Edits to a minibinder against the phosphatase KdsC

The target was 3-deoxy-D-manno-octulosonate 8-phosphate phosphatase KdsC from Pseudodesulfovibrio.

Target sequence: MVDRALELAKNIKLIVLDVDGVLTDGGLYFGDDGLIMKRFNVQDGFGIKLAQSAGLHIGVITGLNQKPVERRVSELGITLYSPGHHHKVAPFLAMCESLGIQPEQAAFMGDDWIDLGVMSKAGLALSVPNGLPEVIEAADWVSARKGGEGAVREAIGFILEAQGLLEDAKKQWVE

Starting binder sequence: SLEELKEEAAERLAAAFLAEGGESEEEAEEDAELTVEDWEEVFESKGRPDRFEPFLERMIEALQ

Here is the predicted structure of the unmutated complex.
């Protein structure tokens, strides 16, 4: 049997990511005086740069609007960033339209019930082992690593390998 | 009824969205209604409309 996730991955030109539970472990870090902290994974960051160098676009959609996320997105050169949208279908489709691609050419990586709608519109639905059961069931592919622990790096590696781009992209950065 | 269950689910979800921040009350209410509609479409497209109401019940309980 042909691996369906592998076949779908060949068509992907855009990878759209949730933040909490995907780029992070979903943990909430509160400090005094309203301080909010987020923990991001550096291997995910390099994975994102790897995808961009290979010609893939990266997008981020989140229901929240928080400075640590804004900073992380900015330092990774992610221009397709839509904060403050709990309903994720509309901004996902807008990102596809802005690139002139069909939703079938975009992947979405999610972990919670709120992501089920947008995952159903994406050409490749991705999830994490810390995702809710309904989300994992809906996914075409689930990472072995948890959100915040390299899940995004793993998803990018899977897509780049499916497209035959992983080795060339790695050479550009190892040298 | 299903419509009453969908309305309750949307109300609970909107309250959760508003509590997290990032949206006005109007935006949270609209996003919640659209999300519940998306969920119904997802269960229909998977050939499992029978699972939609139990899913809404679990979601409502989880958001209390």
């Amino acid at each position: 049997m042909v691996d369906r996730a592998l076949e779908l991955a060949k068509n992907i030109k855009l990878i759209v990511l949730d933040v909490d539970g995907v780029l992070t472990d979903g943990g909430l870090y509160f400090g005094d005086d309203g301080l909010i902290m987020k923990r991001f994974n550096v291997q995910d960051g390099f994975g994102i740069k790897l995808a961009q160098s290979a010609g893939l676009h990266i997008g981020v959609i989140t229901g929240l609007n928080q400075k640590p996320v804004e900073r992380r997105v900015s330092e990774l050169g992610i221009t397709l960033y839509s904060p403050g949208h709990h309903h994720k279908v509309a901004p996902f489709l807008a990102m596809c339209e802005s690139l002139g691609i069909q939703p079938e050419q975009a992947a979405f990586m999610g972990d919670d019930w709120i992501d089920l709608g947008v995952m159903s519109k994406a050409g490749l639905a991705l999830s994490v082992p810390n995702g809710l059961p309904e989300v994992i069931e809906a996914a075409d592919w689930v990472s072995a690593r948890k959100g915040g622990e390299g899940a995004v790096r793993e998803a990018i590696g899977f897509i780049l390998e499916a497209q035959g781009l992983l080795e060339d992209a790695k050479k550009q950065w190892v040298e | 009824s299903l419509e009453e269950l969908k309305e309750e689910a949307a109300e609970r979800l909107a309250a959760a969205f508003l509590a997290e921040g990032g949206e006005s009350e109007e935006e949270a209410e609209e996003d919640a209604e659209l999300t519940v509609e998306d969920w119904e479409e997802v269960f229909e497209s998977k050939g499992r409309p029978d699972r939609f109401e139990p899913f809404l019940e679990r979601m409502i309980e989880a958001l209390q």

Every structure and every effect on binding described here was predicted by computer, and none was measured.

Mutant 1. D38H, in the binder's second helix, made predicted binding far weaker than that of the starting design, which served as the baseline. Asp38 had formed a hydrogen bond with the target's His87, and with histidine in its place the binder could no longer be positioned reliably. A small carboxylate is a natural partner for a histidine ring. A second ring is bulkier and lacks the negative charge, so it probably could not fill the same role. The edit was discarded.

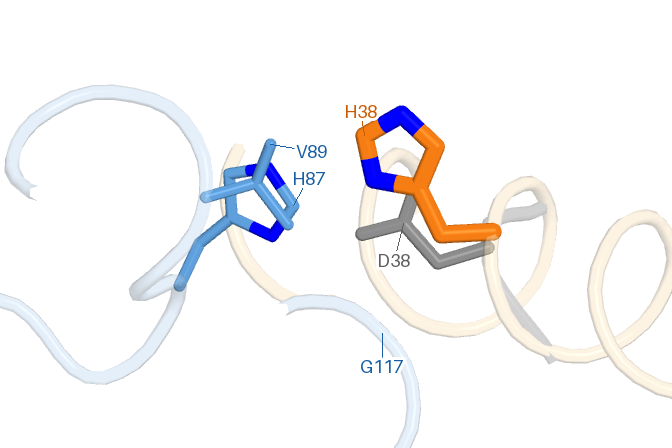
D38H near the target's His87, Val89 and Gly117, with the old side chain in gray, the new one in orange and target residues in blue. Throughout, dashed lines are the polar contacts of just the one model drawn; the text counts only contacts that most of the models share.

Mutant 2. With K46R, also in the second helix, predicted affinity was essentially unchanged. Lys46 had made no lasting contact with the target, whereas the arginine donated a hydrogen bond to the backbone of the target's Glu137 and lay against Ala138. Such contacts may be worth little when a flexible side chain has to give up both motion and water to make them. The baseline kept its lysine.

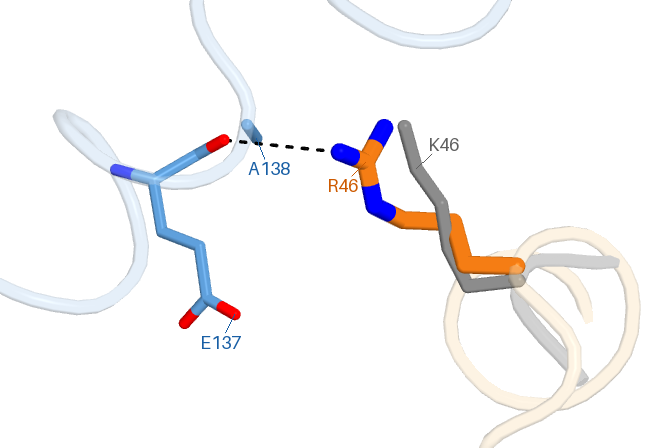
K46R with the target's Glu137 and Ala138.

Mutant 3. Combining W39I in the second helix with F52L in the third gave a far poorer predicted binder. Trp39 had rested against the target's Trp113 and Leu116 and hydrogen-bonded to the Trp113 backbone, while the binder's Phe52 had no regular partner on the target. The mutant had no dependable binding geometry. A short, branched isoleucine may have failed to cover this hydrophobic patch, but shrinking Phe52 could also have unsettled the binder's own fold. Neither edit was kept.

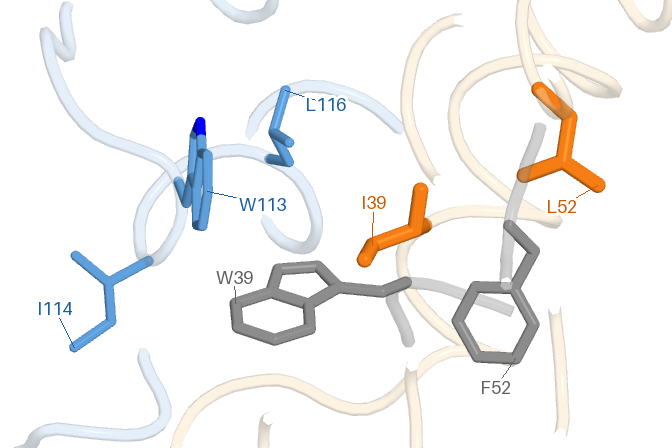
W39I and F52L with the target's Trp113, Ile114 and Leu116.

Mutant 4. Predicted affinity decreased sharply with G22N and W39K, and the baseline stood. Gly22, in the loop after the binder's first helix, had only grazed the target's Gly63 and Gly84. Once again the placement of the mutant was too uncertain to assign new contacts. Lysine at position 39 would bring a charge to the greasy surface of the target's Trp113 and Leu116, a likely penalty. Losing glycine's backbone freedom in the loop may have cost something too, and the two effects could not be separated.

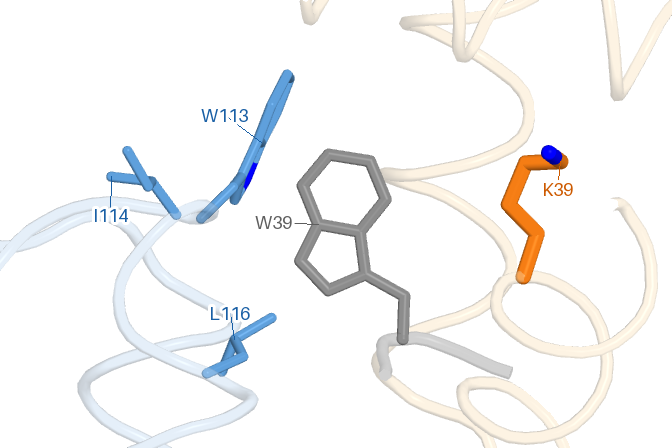
W39K, with the mutant laid onto the earlier design's pose, beside the target's Trp113, Ile114 and Leu116.

Mutant 5. The pair E41D and F55I led to much lower predicted affinity. In the second helix, Glu41 had formed a salt bridge with the target's Lys121, which the shorter aspartate did not maintain. In the third, Phe55 had lain against the target's Trp113, Leu116 and Glu134, and isoleucine retained only Glu134. Farther away, the binder's Glu20 gained a contact with the target's Leu64, but its Glu23 and Asp31 lost their hydrogen bonds to the backbone of the target's His86–His87 loop. The lost salt bridge and the reduced hydrophobic cover were both plausible causes, and both edits were dropped.

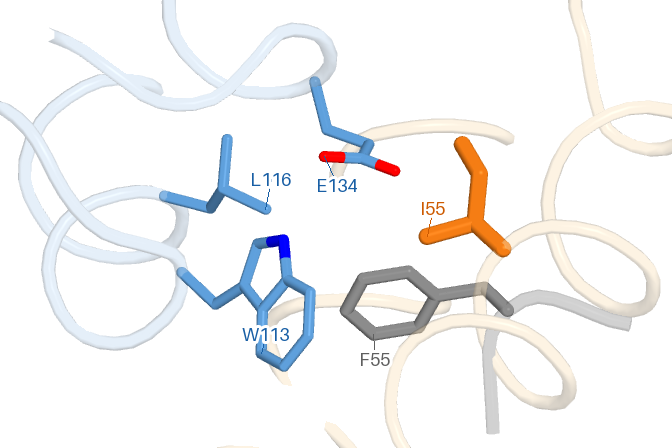
F55I with the target's Trp113, Leu116 and Glu134.

Mutant 6. T35I, in the second helix, increased predicted affinity. Thr35 had only brushed the target's His87, but isoleucine fitted against His86, His87 and Ile114 together. Exchanging a hydroxyl for a larger hydrocarbon group probably allowed it to bury the histidine rings and the neighboring aliphatic side chain more fully. The binder's Glu20 also picked up the target's Leu64. The gain came despite the loss of two hydrogen bonds to the target backbone, from Glu23 to His86 and from Asp31 to His87. This mutant became the baseline.

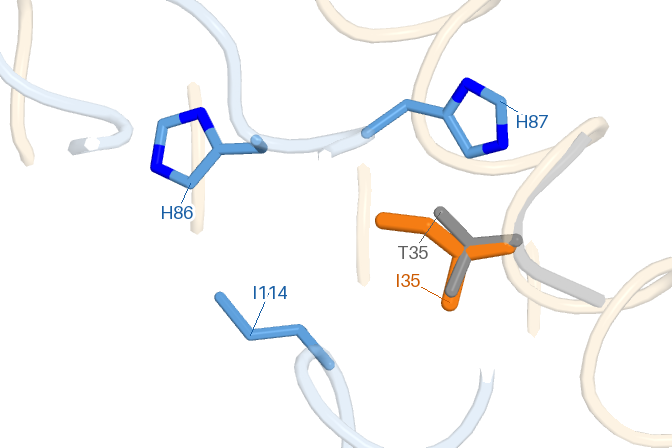
T35I with the target's His86, His87 and Ile114.

Mutant 7. When that position was changed again by I35A, predicted binding was weaker. Alanine lost the contact with the target's His86 and made only glancing ones with His87 and Ile114. Since alanine is nonpolar and well suited to a helix, the result suggested that the site needed enough hydrophobic bulk to reach the target, beyond simply being rid of the threonine hydroxyl. Ile35 stayed.

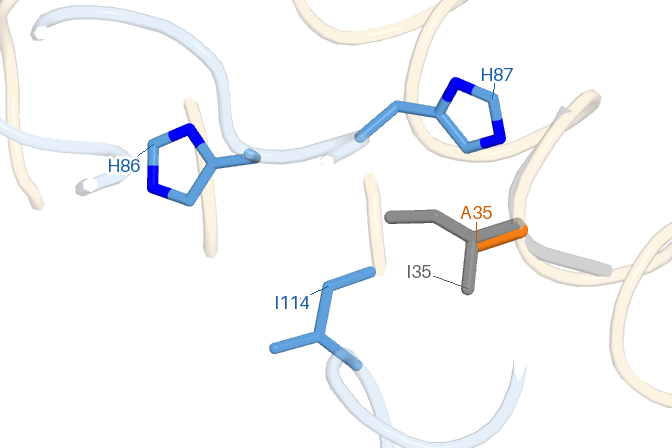
I35A with the target's His86, His87 and Ile114.

Mutant 8. E23M in the first loop and L34K in the second helix together left predicted affinity about where it was. Met23 still lay against the target's His86, although it gave up the hydrogen bond that glutamate had made. Lys34 leaned on the target's His87 as leucine had, presumably through the hydrocarbon part of its side chain. Unless the effects cancelled, neither position was very particular about its chemistry. The edits were not carried forward.

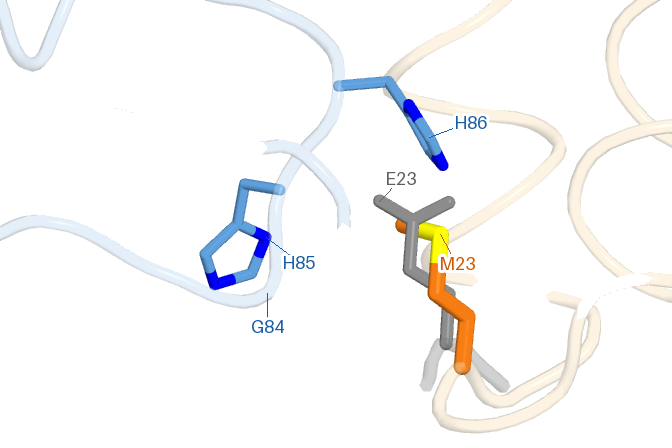
E23M with the target's Gly84, His85 and His86.

Mutant 9. Two edits in the third helix, F55E and R58M, produced a large decrease in predicted affinity. Glu55 lost the phenylalanine's contacts with the target's Trp113 and Leu116 and put a negative charge close to the target's Glu134. Met58 found a contact with Trp113, but could not replace the salt bridge from Arg58 to Glu134. The target's carboxylate had thus lost a positive partner and acquired a negative neighbor, just as the adjoining hydrophobic patch lost cover. Any of these could have contributed, and the baseline was retained.

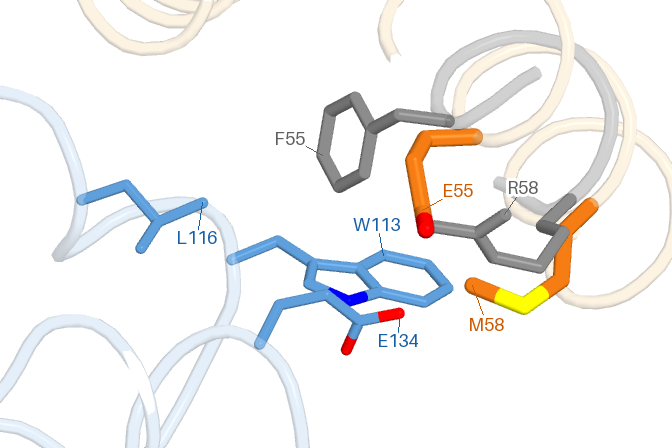
F55E and R58M with the target's Trp113, Leu116 and Glu134.

Mutant 10. K46R, now made with Ile35 present, was neither a better nor a poorer predicted binder. Lys46 just reached the target's Ala138 in this baseline, and arginine settled against it more fully, this time without the hydrogen bond to the Glu137 backbone. On two backgrounds, then, extra contact from this position had brought no clear benefit. Lysine was kept.

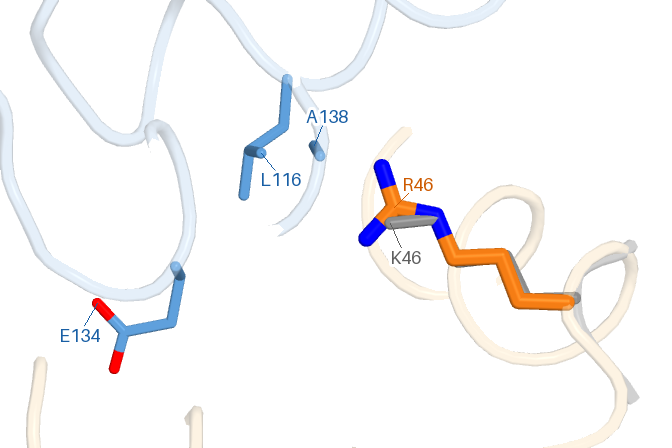
K46R with the target's Leu116, Glu134 and Ala138.

Mutant 11. Predicted binding was no stronger or weaker to speak of after R48K, in the loop between the binder's second and third helices. Arg48 had no persistent target contact, while lysine formed a salt bridge with the target's Glu137. An ion pair at the rim of an interface competes with water, which may be why this one added so little. The baseline did not change.

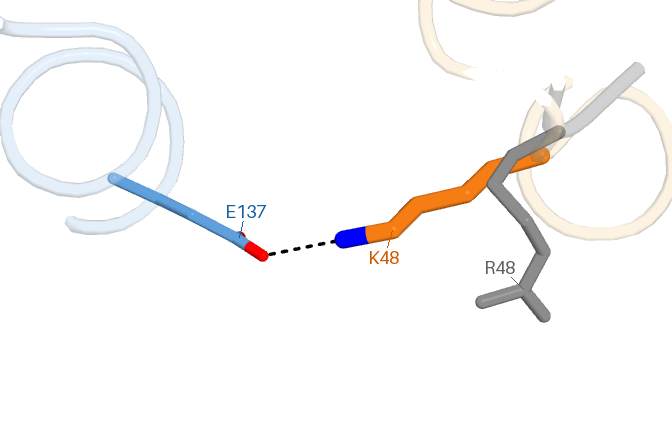
R48K with the target's Glu137.

Mutant 12. R51A and A62Q, both in the third helix, had little net effect on predicted affinity. Arg51, which had formed a salt bridge with the target's Glu137 in the starting design, was only marginally in touch with it in this baseline, so alanine had little to lose. Gln62 lay against the target's Trp113 just as alanine had, suggesting room for a longer side chain but no evident reward for one. Neither edit was adopted.

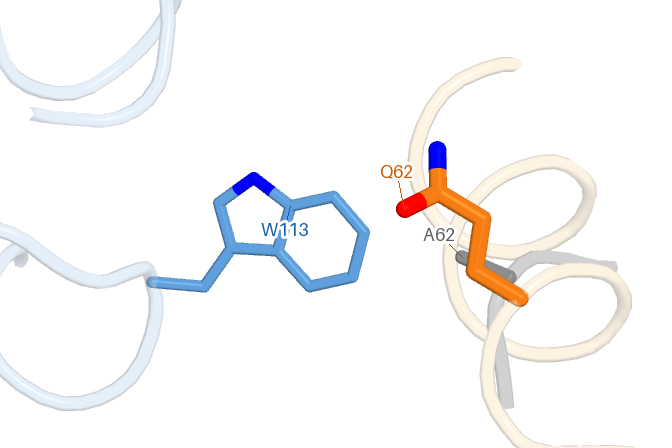
A62Q with the target's Trp113.

Mutant 13. W39M on its own gave about the same predicted affinity as the baseline. Methionine stayed against the target's Trp113 but lost both the Leu116 contact and the hydrogen bond to the Trp113 backbone. Neither was therefore essential, at least with Ile35 in the binder. A long, flexible, nonpolar side chain may cover Trp113 in a way that branched isoleucine and charged lysine could not, although those two had been tried with second edits and before Ile35 was introduced. Trp39 remained.

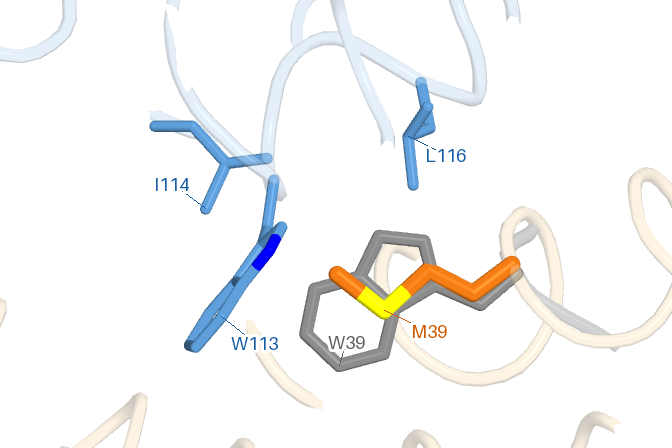
W39M with the target's Trp113, Ile114 and Leu116.

Mutant 14. With F17P in the first helix and I35K in the second, predicted binding was much weaker. Phe17 and Ile35 had both pressed against the target's His86 and Ile114, with Ile35 also reaching His87. Neither replacement held any consistent target contact, and the binder adopted a different pose. Proline removes the aromatic ring and tends to break a helix, while lysine brings a charge to a site that had favored hydrocarbon. Either might have been enough to dislodge the binder, and both were discarded.

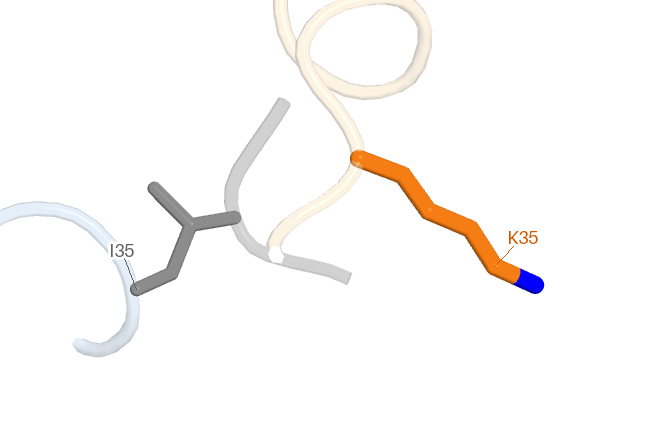
I35K, with the old binder laid onto the new pose and no target residue close enough to be drawn.

Mutant 15. The mutant carrying L13F in the first helix and E23R in the following loop was a much poorer predicted binder. Phe13 reached the target's Ile114, which leucine had not. Arg23 still hydrogen-bonded to the target's His86 but no longer lay against it, and the binder's Asp31 lost its hydrogen bond to the His86 backbone. These modest changes did not readily explain so large a decrease. The bigger ring may have crowded the binder's nearby side chains, or a positive charge may have been unwelcome beside the target's histidines. The baseline was kept.

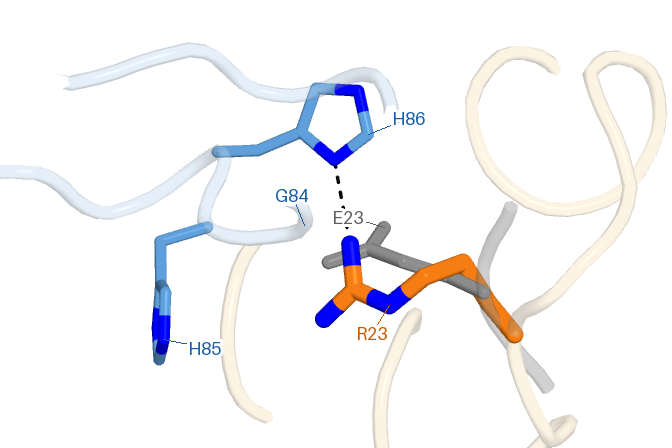
E23R with the target's Gly84, His85 and His86.

Mutant 16. Predicted affinity held roughly steady with E23G and W39F. Gly23 gave up all contact with the target's His86, adding to the evidence that the glutamate was dispensable. Phe39 preserved the contacts with the target's Trp113 and Leu116 but, lacking an indole NH, could not bond to the Trp113 backbone. Together with the methionine result, this suggested that position 39 mattered mainly for its nonpolar surface. These edits were not taken forward.

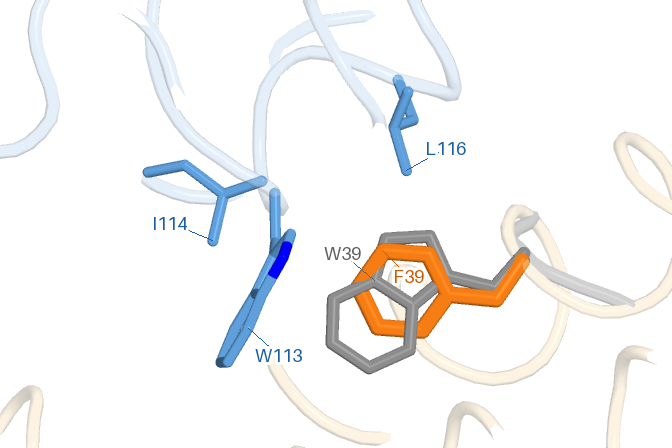
W39F with the target's Trp113, Ile114 and Leu116.

Mutant 17. F43Y in the second helix and R51E in the third gave higher predicted affinity. Tyr43 came into light contact with the target's Glu134, where phenylalanine had made no regular contact. Glu51 lost the arginine's faint contact with the target's Glu137, and the binder's Arg48 now formed a salt bridge with that residue. Reversing the charge at position 51 may have helped to position Arg48. However, a bridge from Lys48 had brought no gain earlier, so the contacts explained the result only in part, and neither edit could be credited alone. Both entered the new baseline.

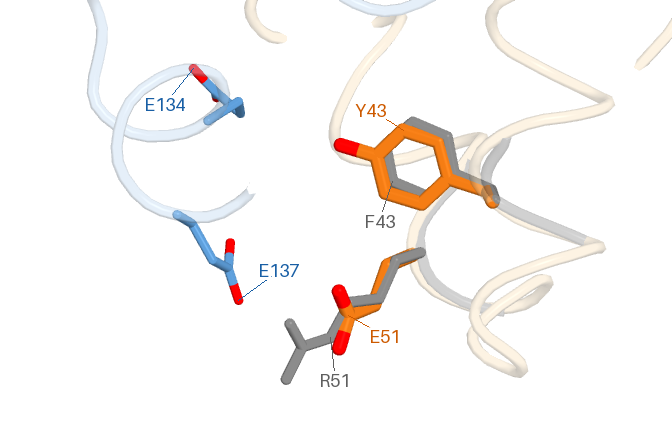
R51E and F43Y with the target's Glu134 and Glu137.

Mutant 18. Predicted affinity decreased with F55Y in the third helix. Tyrosine touched the same target residues as phenylalanine, namely Trp113, Leu116 and Glu134, so the contacts alone did not account for the loss. The added hydroxyl may have been cramped, or partly buried without a good hydrogen-bonding partner. This single edit showed that position 55 was sensitive to even a small change, and Phe55 was retained.

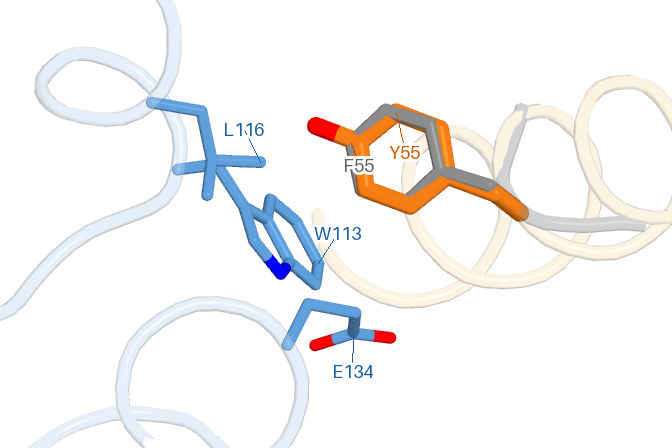
F55Y with the target's Trp113, Leu116 and Glu134.

Mutant 19. D31E and L34Q, both in the second helix, made no appreciable difference to predicted binding. Glu31 kept the aspartate's contacts with the target's His86 and His87, including the hydrogen bond to the His86 backbone, and added bonds to the His86 side chain and the His87 backbone. Gln34 remained against His87 and also hydrogen-bonded to it, while the binder's Asp38 lost contact with the target's Gly117. The new bonds probably did little more than replace bonds to water, and the baseline stood.

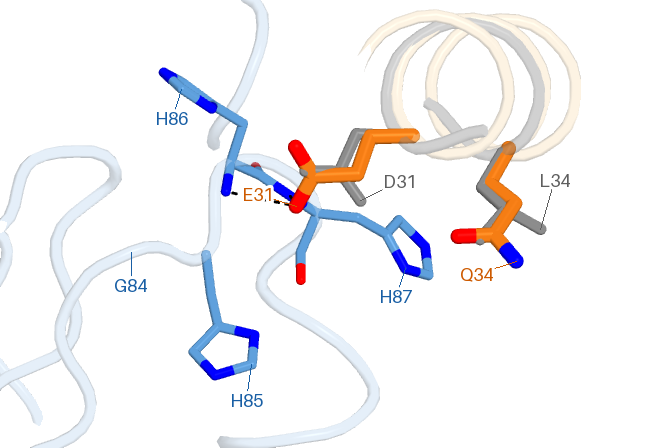
D31E and L34Q with the target's Gly84, His85, His86 and His87.

The best design overall was mutant 17, which carried T35I, F43Y and R51E. It was a far better predicted binder than the starting design, and its interface was modelled with confidence.

Final binder sequence: SLEELKEEAAERLAAAFLAEGGESEEEAEEDAELIVEDWEEVYESKGRPDEFEPFLERMIEALQ

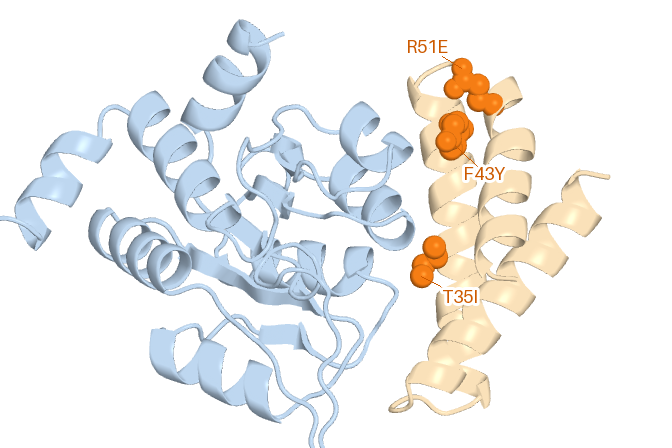
The final complex, with the target in pale blue, the binder in pale orange and the side chains that differ from the start as orange spheres.

Taken together, the predictions favored hydrophobic cover of two neighboring patches on the target. The first, formed by His86, His87 and Ile114, was met by the binder's Phe17 and Ile35, and isoleucine did better at position 35 than threonine or alanine. The second, Trp113 and Leu116, was met by the binder's Trp39 and Phe55, with Met59 and Ala62 also against Trp113. Position 39 accepted a large nonpolar side chain, whether tryptophan, phenylalanine or methionine, while nothing tried at position 55 matched phenylalanine.

Around these patches, the predictions favored keeping the binder's Asp38 as the partner of the target's His87. They were also consistent with keeping Glu41 opposite the target's Lys121 and Arg58 opposite its Glu134, although these salt bridges were only removed alongside other edits. Tyr43 and Glu51 were favored as a pair. Binder positions 31, 34, 46, 48 and 62 tolerated the changes tried, as did position 23 apart from the mutant containing arginine, but extra polar contacts from such sites did not by themselves raise predicted affinity. The changes to avoid, on these predictions, were histidine at position 38, a hydroxyl on the ring at 55 and too small a side chain at 35. Combined edits also argued against proline at 17, isoleucine at 39 or 55, the pairing of Phe13 with Arg23, and charged side chains on either hydrophobic patch.